A minibinder for a bacterial EndoU nuclease domain

Let's begin with a tryptophan. It sits in a loop of our target, the only one of its kind in a site otherwise rich in lysines, histidines and threonines. The target is an EndoU nuclease domain-containing protein from Pseudomonadota bacteria.

Here is its sequence, which may cover just one domain: MNTDHILNGEIKTYRDGTKVGTGGHYLKDPNIQVYKWTGEADANGVTKGYIKVRDPATGNWYKKKGETTFFPKHWSKRQTEMEIKSAFENSKPHPKNNEMWIGTSSSGIEMQGFYKIPNGTGATAWPIYNKGK

And here is our starting minibinder, 83 residues long: MALSREEREIRRFRREFDAYFESLRGGPLSRRQRREGRRLRRELRRLQRRFRGPLMREFAEHLRAEVMDTPNAPELVNIFFSD

Predicted complex (target, then binder):
Amino acid sequence: MNTDHILNGEIKTYRDGTKVGTGGHYLKDPNIQVYKWTGEADANGVTKGYIKVRDPATGNWYKKKGETTFFPKHWSKRQTEMEIKSAFENSKPHPKNNEMWIGTSSSGIEMQGFYKIPNGTGATAWPIYNKGK
Amino acid sequence: MALSREEREIRRFRREFDAYFESLRGGPLSRRQRREGRRLRRELRRLQRRFRGPLMREFAEHLRAEVMDTPNAPELVNIFFSD
Repeated sequence: MNTDHILNGEIKTYRDGTKVGTGGHYLKDPNIQVYKWTGEADANGVTKGYIKVRDPATGNWYKKKGETTFFPKHWSKRQTEMEIKSAFENSKPHPKNNEMWIGTSSSGIEMQGFYKIPNGTGATAWPIYNKGK
Repeated sequence: MALSREEREIRRFRREFDAYFESLRGGPLSRRQRREGRRLRRELRRLQRRFRGPLMREFAEHLRAEVMDTPNAPELVNIFFSD
């Protein structure tokens, strides 16, 4: 699991010098800021919205493209890591894309991710937002 | 410096793609959203056939990375980047 990507977020620099945020699913991380909420908590406490990610070396914030889901805000970092581990251990290849995994954590949170982060190392994970819950 | 034709076409496509991408809300895509995604895929492939250089290749790789970093990734990767 690429914990830095999943929980803290990362800055990706494109060849033209453009920088974007990636990952960032843990709301308690100081380098994650939600600037637009798009989903209130579902039955499992999962939320979603748009974030910016702080580069700790410069203090600059960079928007992540695309919507981001967030682990329940009451989870400690340790609980979040344990839930991700349990979901991955119980996982199977995603039926729509075998580069992806899908699983359910010990507390019943559905999660998915990639076995390998694009252009990086380690697996990714994020919670699945369940509409209408 | 004036933008090349390739750069102008990429910027136009980027605006359409970003509007589509921003309209998505996790969960399964609707029939309308799948149709719009397929339309944008055809446009992207048209641009890739017309412009074969490093700028277009880098652009397509950026889109793929963005798609793979979203809750809609399973369906979007299949729409935009599968054969």

All the structures and outcomes here are computed predictions rather than measurements, and only experiments could confirm them. Each mutation is made in the binder, on the best design so far, which I call the baseline.

1. We start with Arg25Ala, in a binder loop, and the mutant ranks worse. A long, positively charged side chain shrinks to a methyl group. Neither the starting design nor the mutant can be placed reliably on the target, so I have no lost contact to point to.

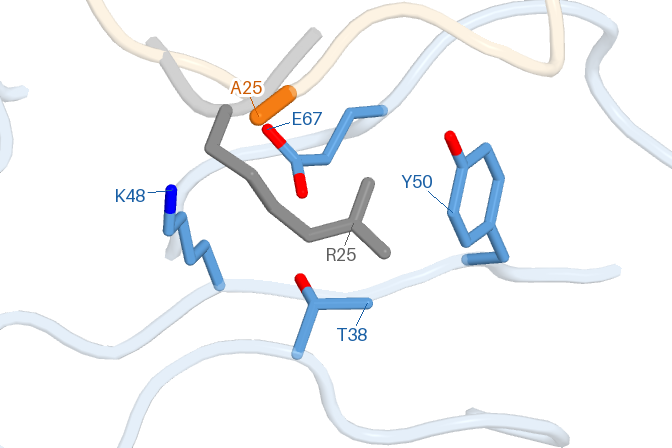
Arg25Ala, with the old side chain in gray, the new one in orange, and target residues Thr38, Lys48, Tyr50 and Glu67 in blue. Each close-up shows one of several predicted models, with close polar atoms joined by dashes; the text follows the consensus of the predictions, so the two can differ.

2. Phe21Met, in the first helix, ranks below the baseline. It trades a rigid aromatic ring for a flexible chain that is still hydrophobic. The shape of the ring may matter, but with both poses uncertain, that is a guess.

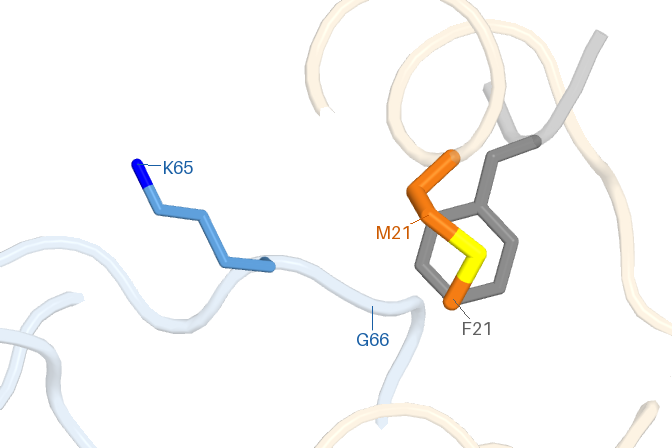
Phe21Met, shown with the target's Lys65 and Gly66.

3. With Gly26Lys, back in the loop, predicted affinity is lower. Glycine allows backbone angles that other residues find costly, so lysine may strain the turn. We have no dependable pose to check this against.

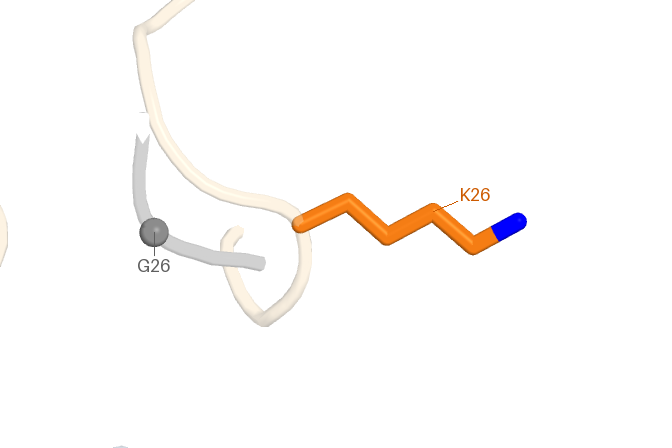
Gly26Lys, with the old binder laid onto the new pose and no target residue near enough to draw.

4. Over in the fourth helix, Ala73Leu ranks worse. Both side chains are nonpolar and comfortable in a helix, which makes the extra bulk a possible cause, although the binder's placement remains unresolved.

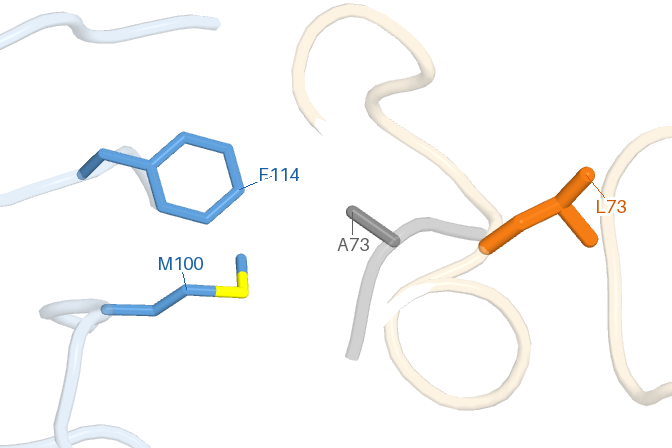
Ala73Leu beside target residues Met100 and Phe114.

5. Glu75Ser, in the same helix, lowers the predicted affinity. Serine removes a negative charge and is a poorer helix former than glutamate. Either could matter, and the uncertain models cannot separate them.

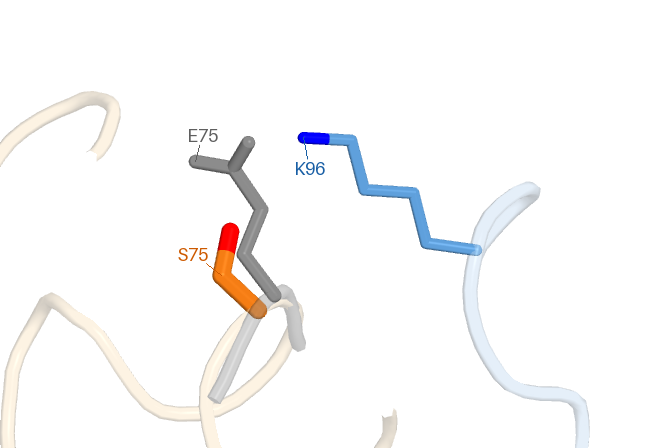
Glu75Ser, drawn with the target's Lys96.

6. Now take Arg25Trp, which ranks lower than the baseline. This loop position keeps a large side chain but loses its charge. There are no trustworthy contacts to read, though the result suggests that size alone cannot replace arginine.

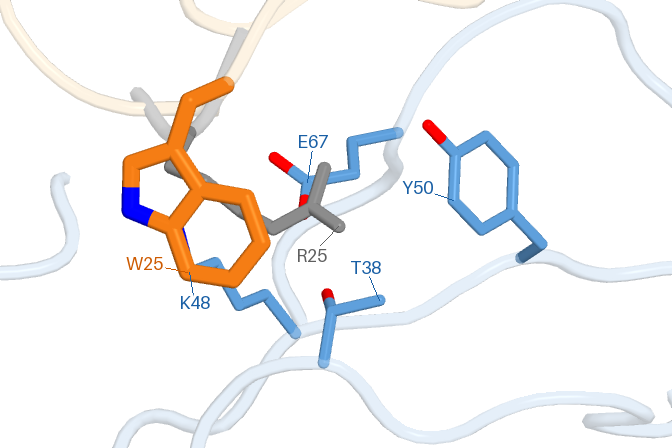
Arg25Trp among target residues Thr38, Lys48, Tyr50 and Glu67.

7. At the same position, Arg25Asn also ranks worse, again without a settled pose. Asparagine can form hydrogen bonds, but it is short and neutral. Taken with alanine and tryptophan, it suggests a preference for arginine's combination of reach and charge.

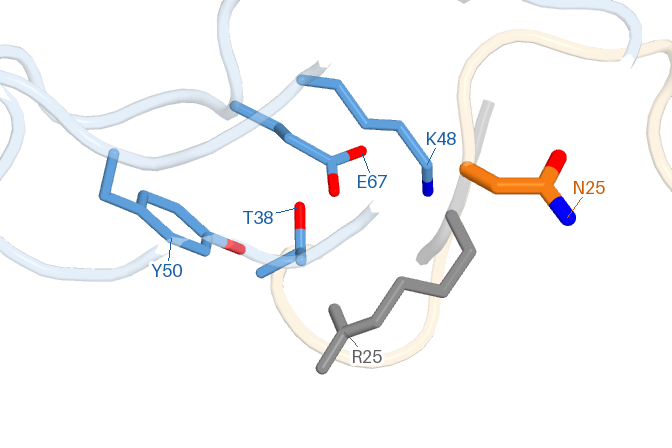
Arg25Asn, with the target's Thr38, Lys48, Tyr50 and Glu67 in view.

8. Met68Ala, in the third helix, ranks about level with the baseline, so methionine stays. Most of a hydrophobic side chain disappears at no clear cost. Since neither version has a well-defined placement, I would be careful about calling it dispensable.

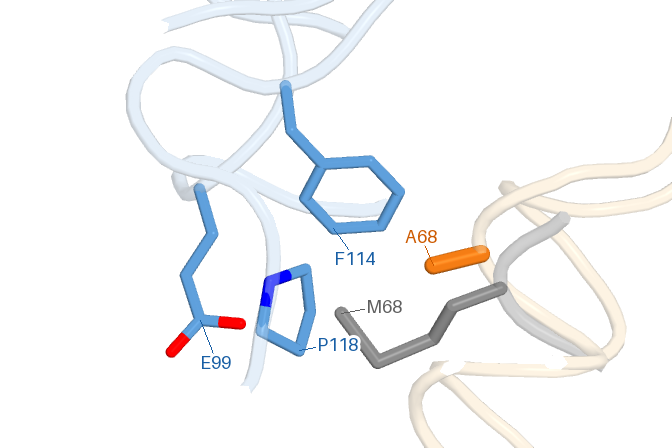
Met68Ala alongside target residues Glu99, Phe114 and Pro118.

9. One residue along, Asp69Asn gives a lower predicted affinity. The shape hardly changes, while a carboxylate becomes a neutral amide. That points toward a role for the charge, an inference from chemistry alone, as both poses are unreliable.

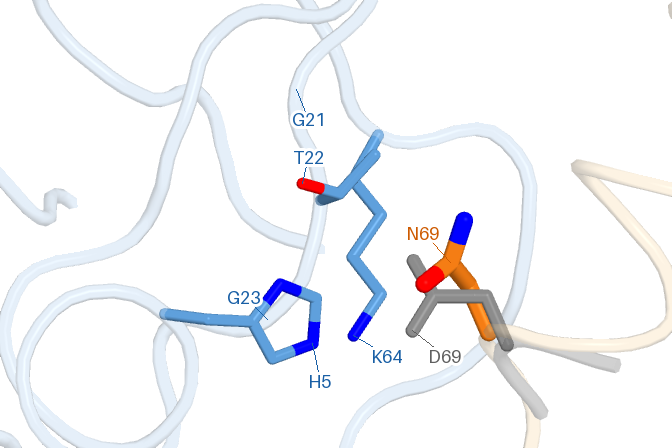
Asp69Asn, shown with the target's His5, Gly21, Thr22, Gly23 and Lys64.

10. Leu24Phe, in the loop after the first helix, ranks worse. An aromatic ring may fit less easily than branched leucine, but the models are too uncertain to explain the result. Our baseline is still the starting design.

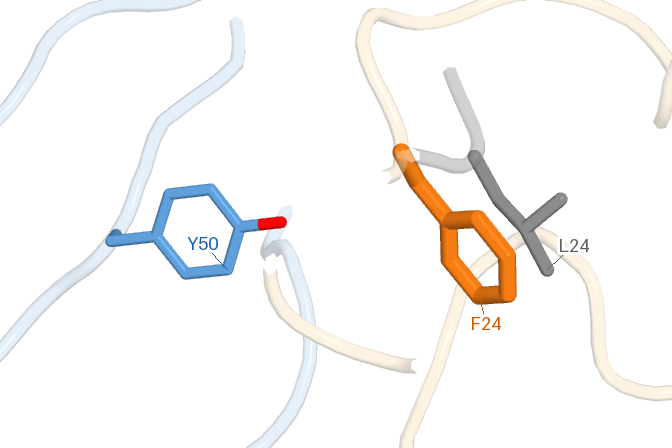
Leu24Phe and the target's Tyr50.

11. Pro74Ala, in the fourth helix, ranks far better and becomes the baseline. Where the proline version has no reliable placement, this mutant has a defined one, with Ala74 resting against the target's His94 and Met100. Why might so small a change do so much? Proline's ring restricts the backbone and leaves it without an amide hydrogen. Alanine suits a helix and offers a compact nonpolar surface, so it plausibly lets this segment settle against the histidine ring and the methionine.

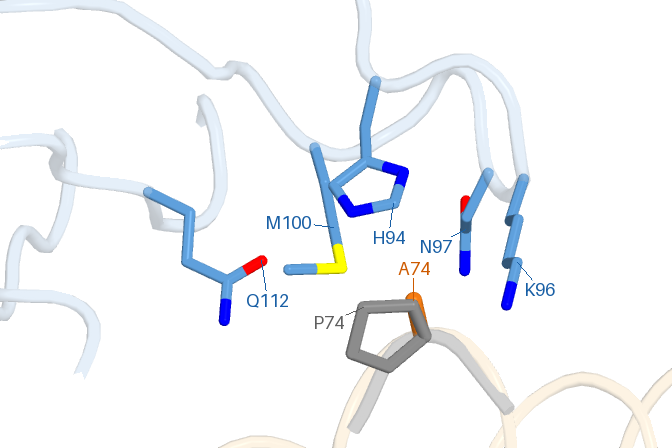
Pro74Ala with target residues His94, Lys96, Asn97, Met100 and Gln112.

12. On that new baseline, Asp69Tyr ranks far worse. Now we can see what this third-helix aspartate does: it forms hydrogen bonds to the target's His5 and Gly23 backbone, lies against its Thr22, and makes a salt bridge with its Lys64. With tyrosine, the binder no longer has a dependable pose. A bulky, neutral ring probably cannot satisfy a polar niche suited to a small carboxylate.

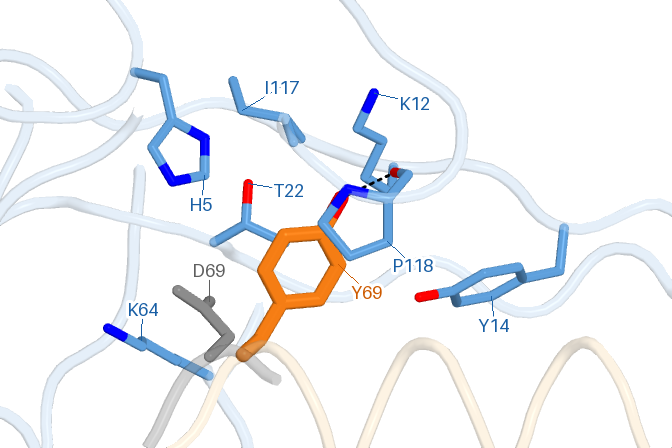
Asp69Tyr amid target residues including His5, Tyr14, Thr22 and Lys64.

13. What about Asp69Ser? Predicted affinity is far lower, and the pose again becomes uncertain. Serine is small, so crowding cannot be the whole story at this position. What asparagine, tyrosine and serine share is the absence of a negative charge, which is probably what the target's Lys64 and the nearby hydrogen-bond donors favor.

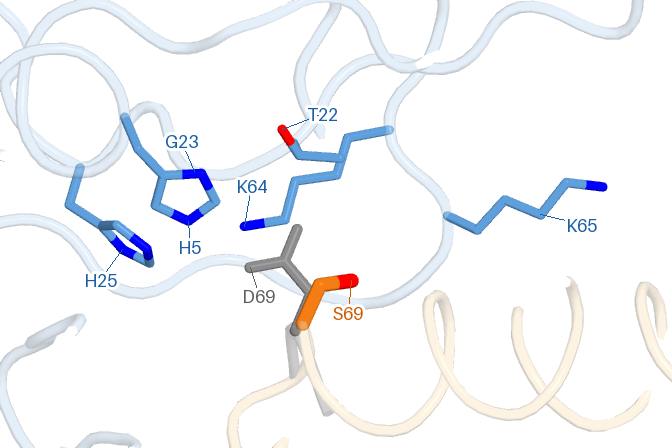
Asp69Ser, drawn with target residues including His5, Thr22, Gly23 and Lys64.

14. Glu58Asp, earlier in the third helix, ranks higher, and we carry it forward with Ala74. Glutamate lies against the target's Arg15 and forms a salt bridge with it. Aspartate, one methylene shorter, keeps the packing but exchanges the bridge for a hydrogen bond to that arginine's backbone. Binder residues Pro54 and Leu55 now touch the arginine too, and binder Arg14 gains a hydrogen bond to target Tyr14, while binder Glu66 loses its packing with target Lys65. The shorter acid may let the helix nestle closer to the target's loop.

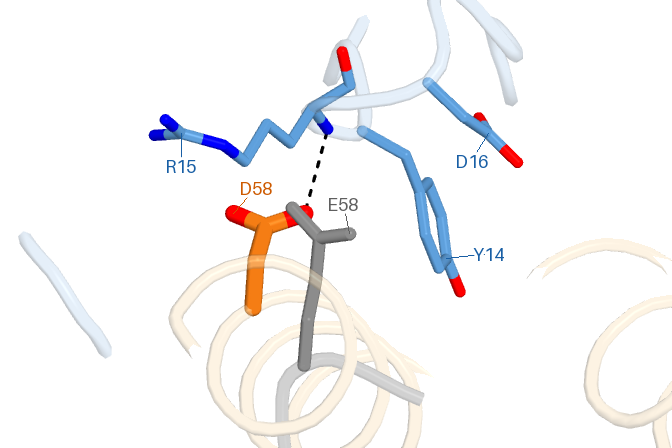
Glu58Asp beside the target's Tyr14, Arg15 and Asp16.

15. We return to the binder's loop with Arg25Leu, and predicted affinity is much lower. In the baseline, arginine leans on the target's Thr38, hydrogen-bonds to its Tyr50 and pairs with its Glu67, despite the like charge of target Lys36 nearby. Leucine only grazes the target's Lys48 and Glu67, and contacts elsewhere shift in both directions. Every replacement tried here has ranked lower, consistent with a need for a long side chain with a charged, hydrogen-bonding tip.

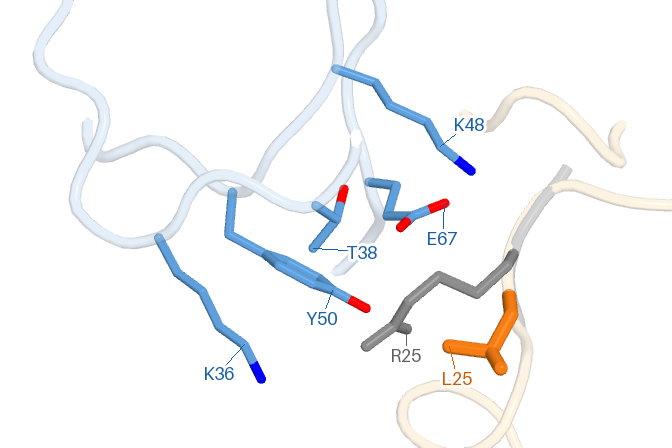
Arg25Leu with target residues Lys36, Thr38, Lys48, Tyr50 and Glu67.

16. Leu55Lys, in the third helix, ranks far below the baseline. Leucine sits against the target's Arg15, whereas lysine finds no lasting partner. Binder Pro54 also loses touch with that arginine, among other losses, and gains such as a backbone hydrogen bond from binder Pro71 to target Gln112 do not compensate. A likely reading is that a nonpolar neighbor suits the arginine, while another positive charge repels it.

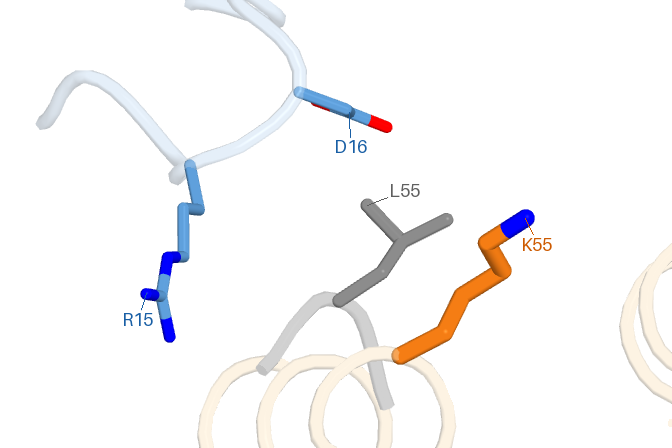
Leu55Lys, shown with the target's Arg15 and Asp16.

17. Ala65Gly, further along that helix, leaves the ranking essentially unchanged. Alanine's methyl group meets the target's Pro118, and glycine scarcely reaches it. This small contact seems to contribute little, and the baseline keeps alanine.

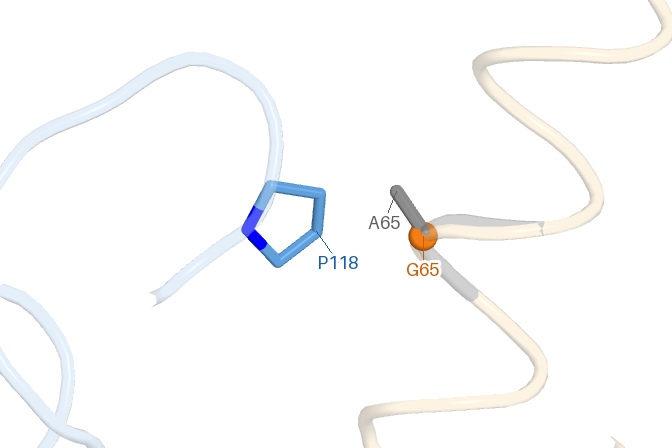
Ala65Gly next to the target's Pro118.

18. With His62Glu, also in the third helix, predicted affinity is higher, and this mutant becomes the baseline. Both side chains rest against the target's Tyr14, but histidine hydrogen-bonds to the target backbone at Thr13, and glutamate does so at Arg15. Binder Asp58, in turn, swaps its hydrogen bond to that backbone for a salt bridge with the arginine. Binder Glu66 regains target Lys65, and the backbone of binder Pro71 bonds to target Gln112, while binder Arg14 and Pro54 let go of target Tyr14 and Arg15, respectively. The two acids may be dividing the work, one taking the arginine's backbone and the other its charge.

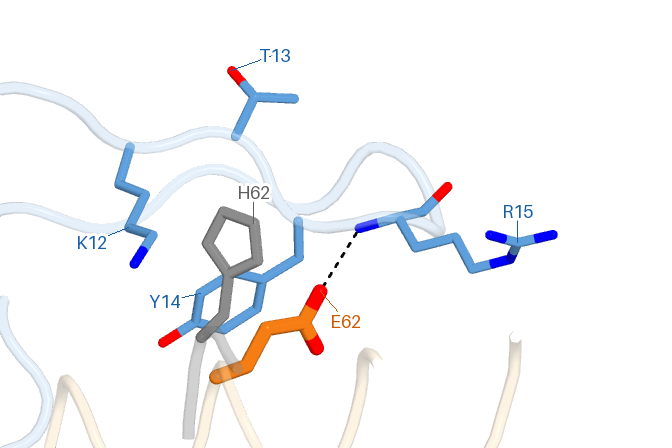
His62Glu alongside target residues Lys12, Thr13, Tyr14 and Arg15.

19. Glu62Ile, at that same position, ranks far worse. Isoleucine still lies against the target's Tyr14, but its side chain cannot hydrogen-bond to the backbone of target Arg15. Elsewhere, binder Asp69 gains packing with target Thr22 but loses its backbone hydrogen bond to target Lys64, and binder Arg25 and Glu66 lose some packing. Histidine and glutamate both reach the target's backbone with a polar group, so covering the tyrosine is apparently not enough.

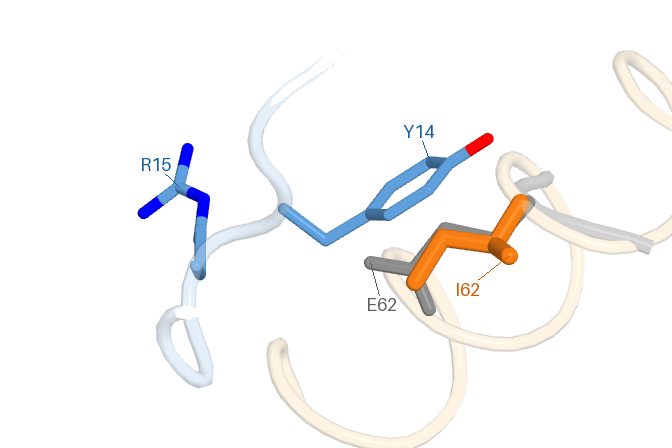
Glu62Ile with the target's Tyr14 and Arg15.

That leaves Glu58Asp + His62Glu + Pro74Ala as the best design overall. It ranks far better than the start, and its interface is predicted with confidence.

Here is its sequence: MALSREEREIRRFRREFDAYFESLRGGPLSRRQRREGRRLRRELRRLQRRFRGPLMRDFAEELRAEVMDTPNAAELVNIFFSD

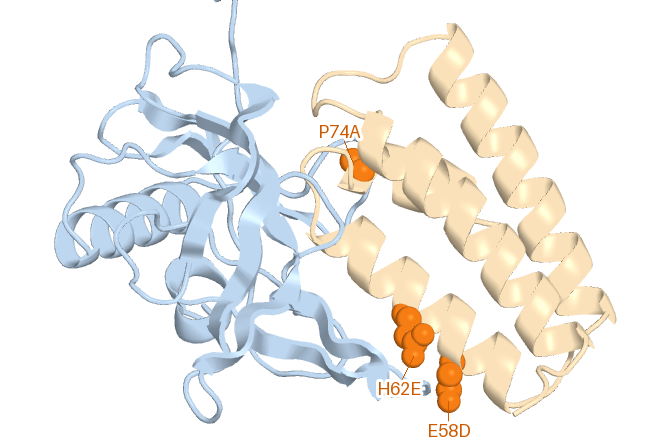
The whole final complex, with the target in pale blue, the binder in pale orange, and the side chains changed by Glu58Asp + His62Glu + Pro74Ala as orange spheres.

So what does this target want from a binder? Along the third helix, the predictions favor carefully placed acids. Aspartate at 69 engages the target's His5, Gly23 and Lys64. Aspartate at 58 and glutamate at 62 share the target's Arg15, with leucine at 55 supplying a nonpolar surface beside it. Length matters along with charge, since the shorter acid is preferred at 58.

In the fourth helix, the predictions favor small nonpolar side chains: alanine at 74 against the target's His94 and Met100, and alanine at 73 against its Met100, Phe114 and Trp126, the tryptophan we began with. In the loop after the first helix, they favor arginine at 25, reaching the target's Thr38 and Tyr50. More tentatively, because those comparisons lack reliable poses, they favor keeping the binder's Phe21, Leu24, Gly26 and Glu75. Positions 65 and, less certainly, 68 appear to tolerate something smaller.

What the predictions tell us to avoid in the binder is proline at 74, extra bulk at 73, a positive charge at 55, a purely hydrophobic side chain at 62, and the loss of the charge at either 25 or 69.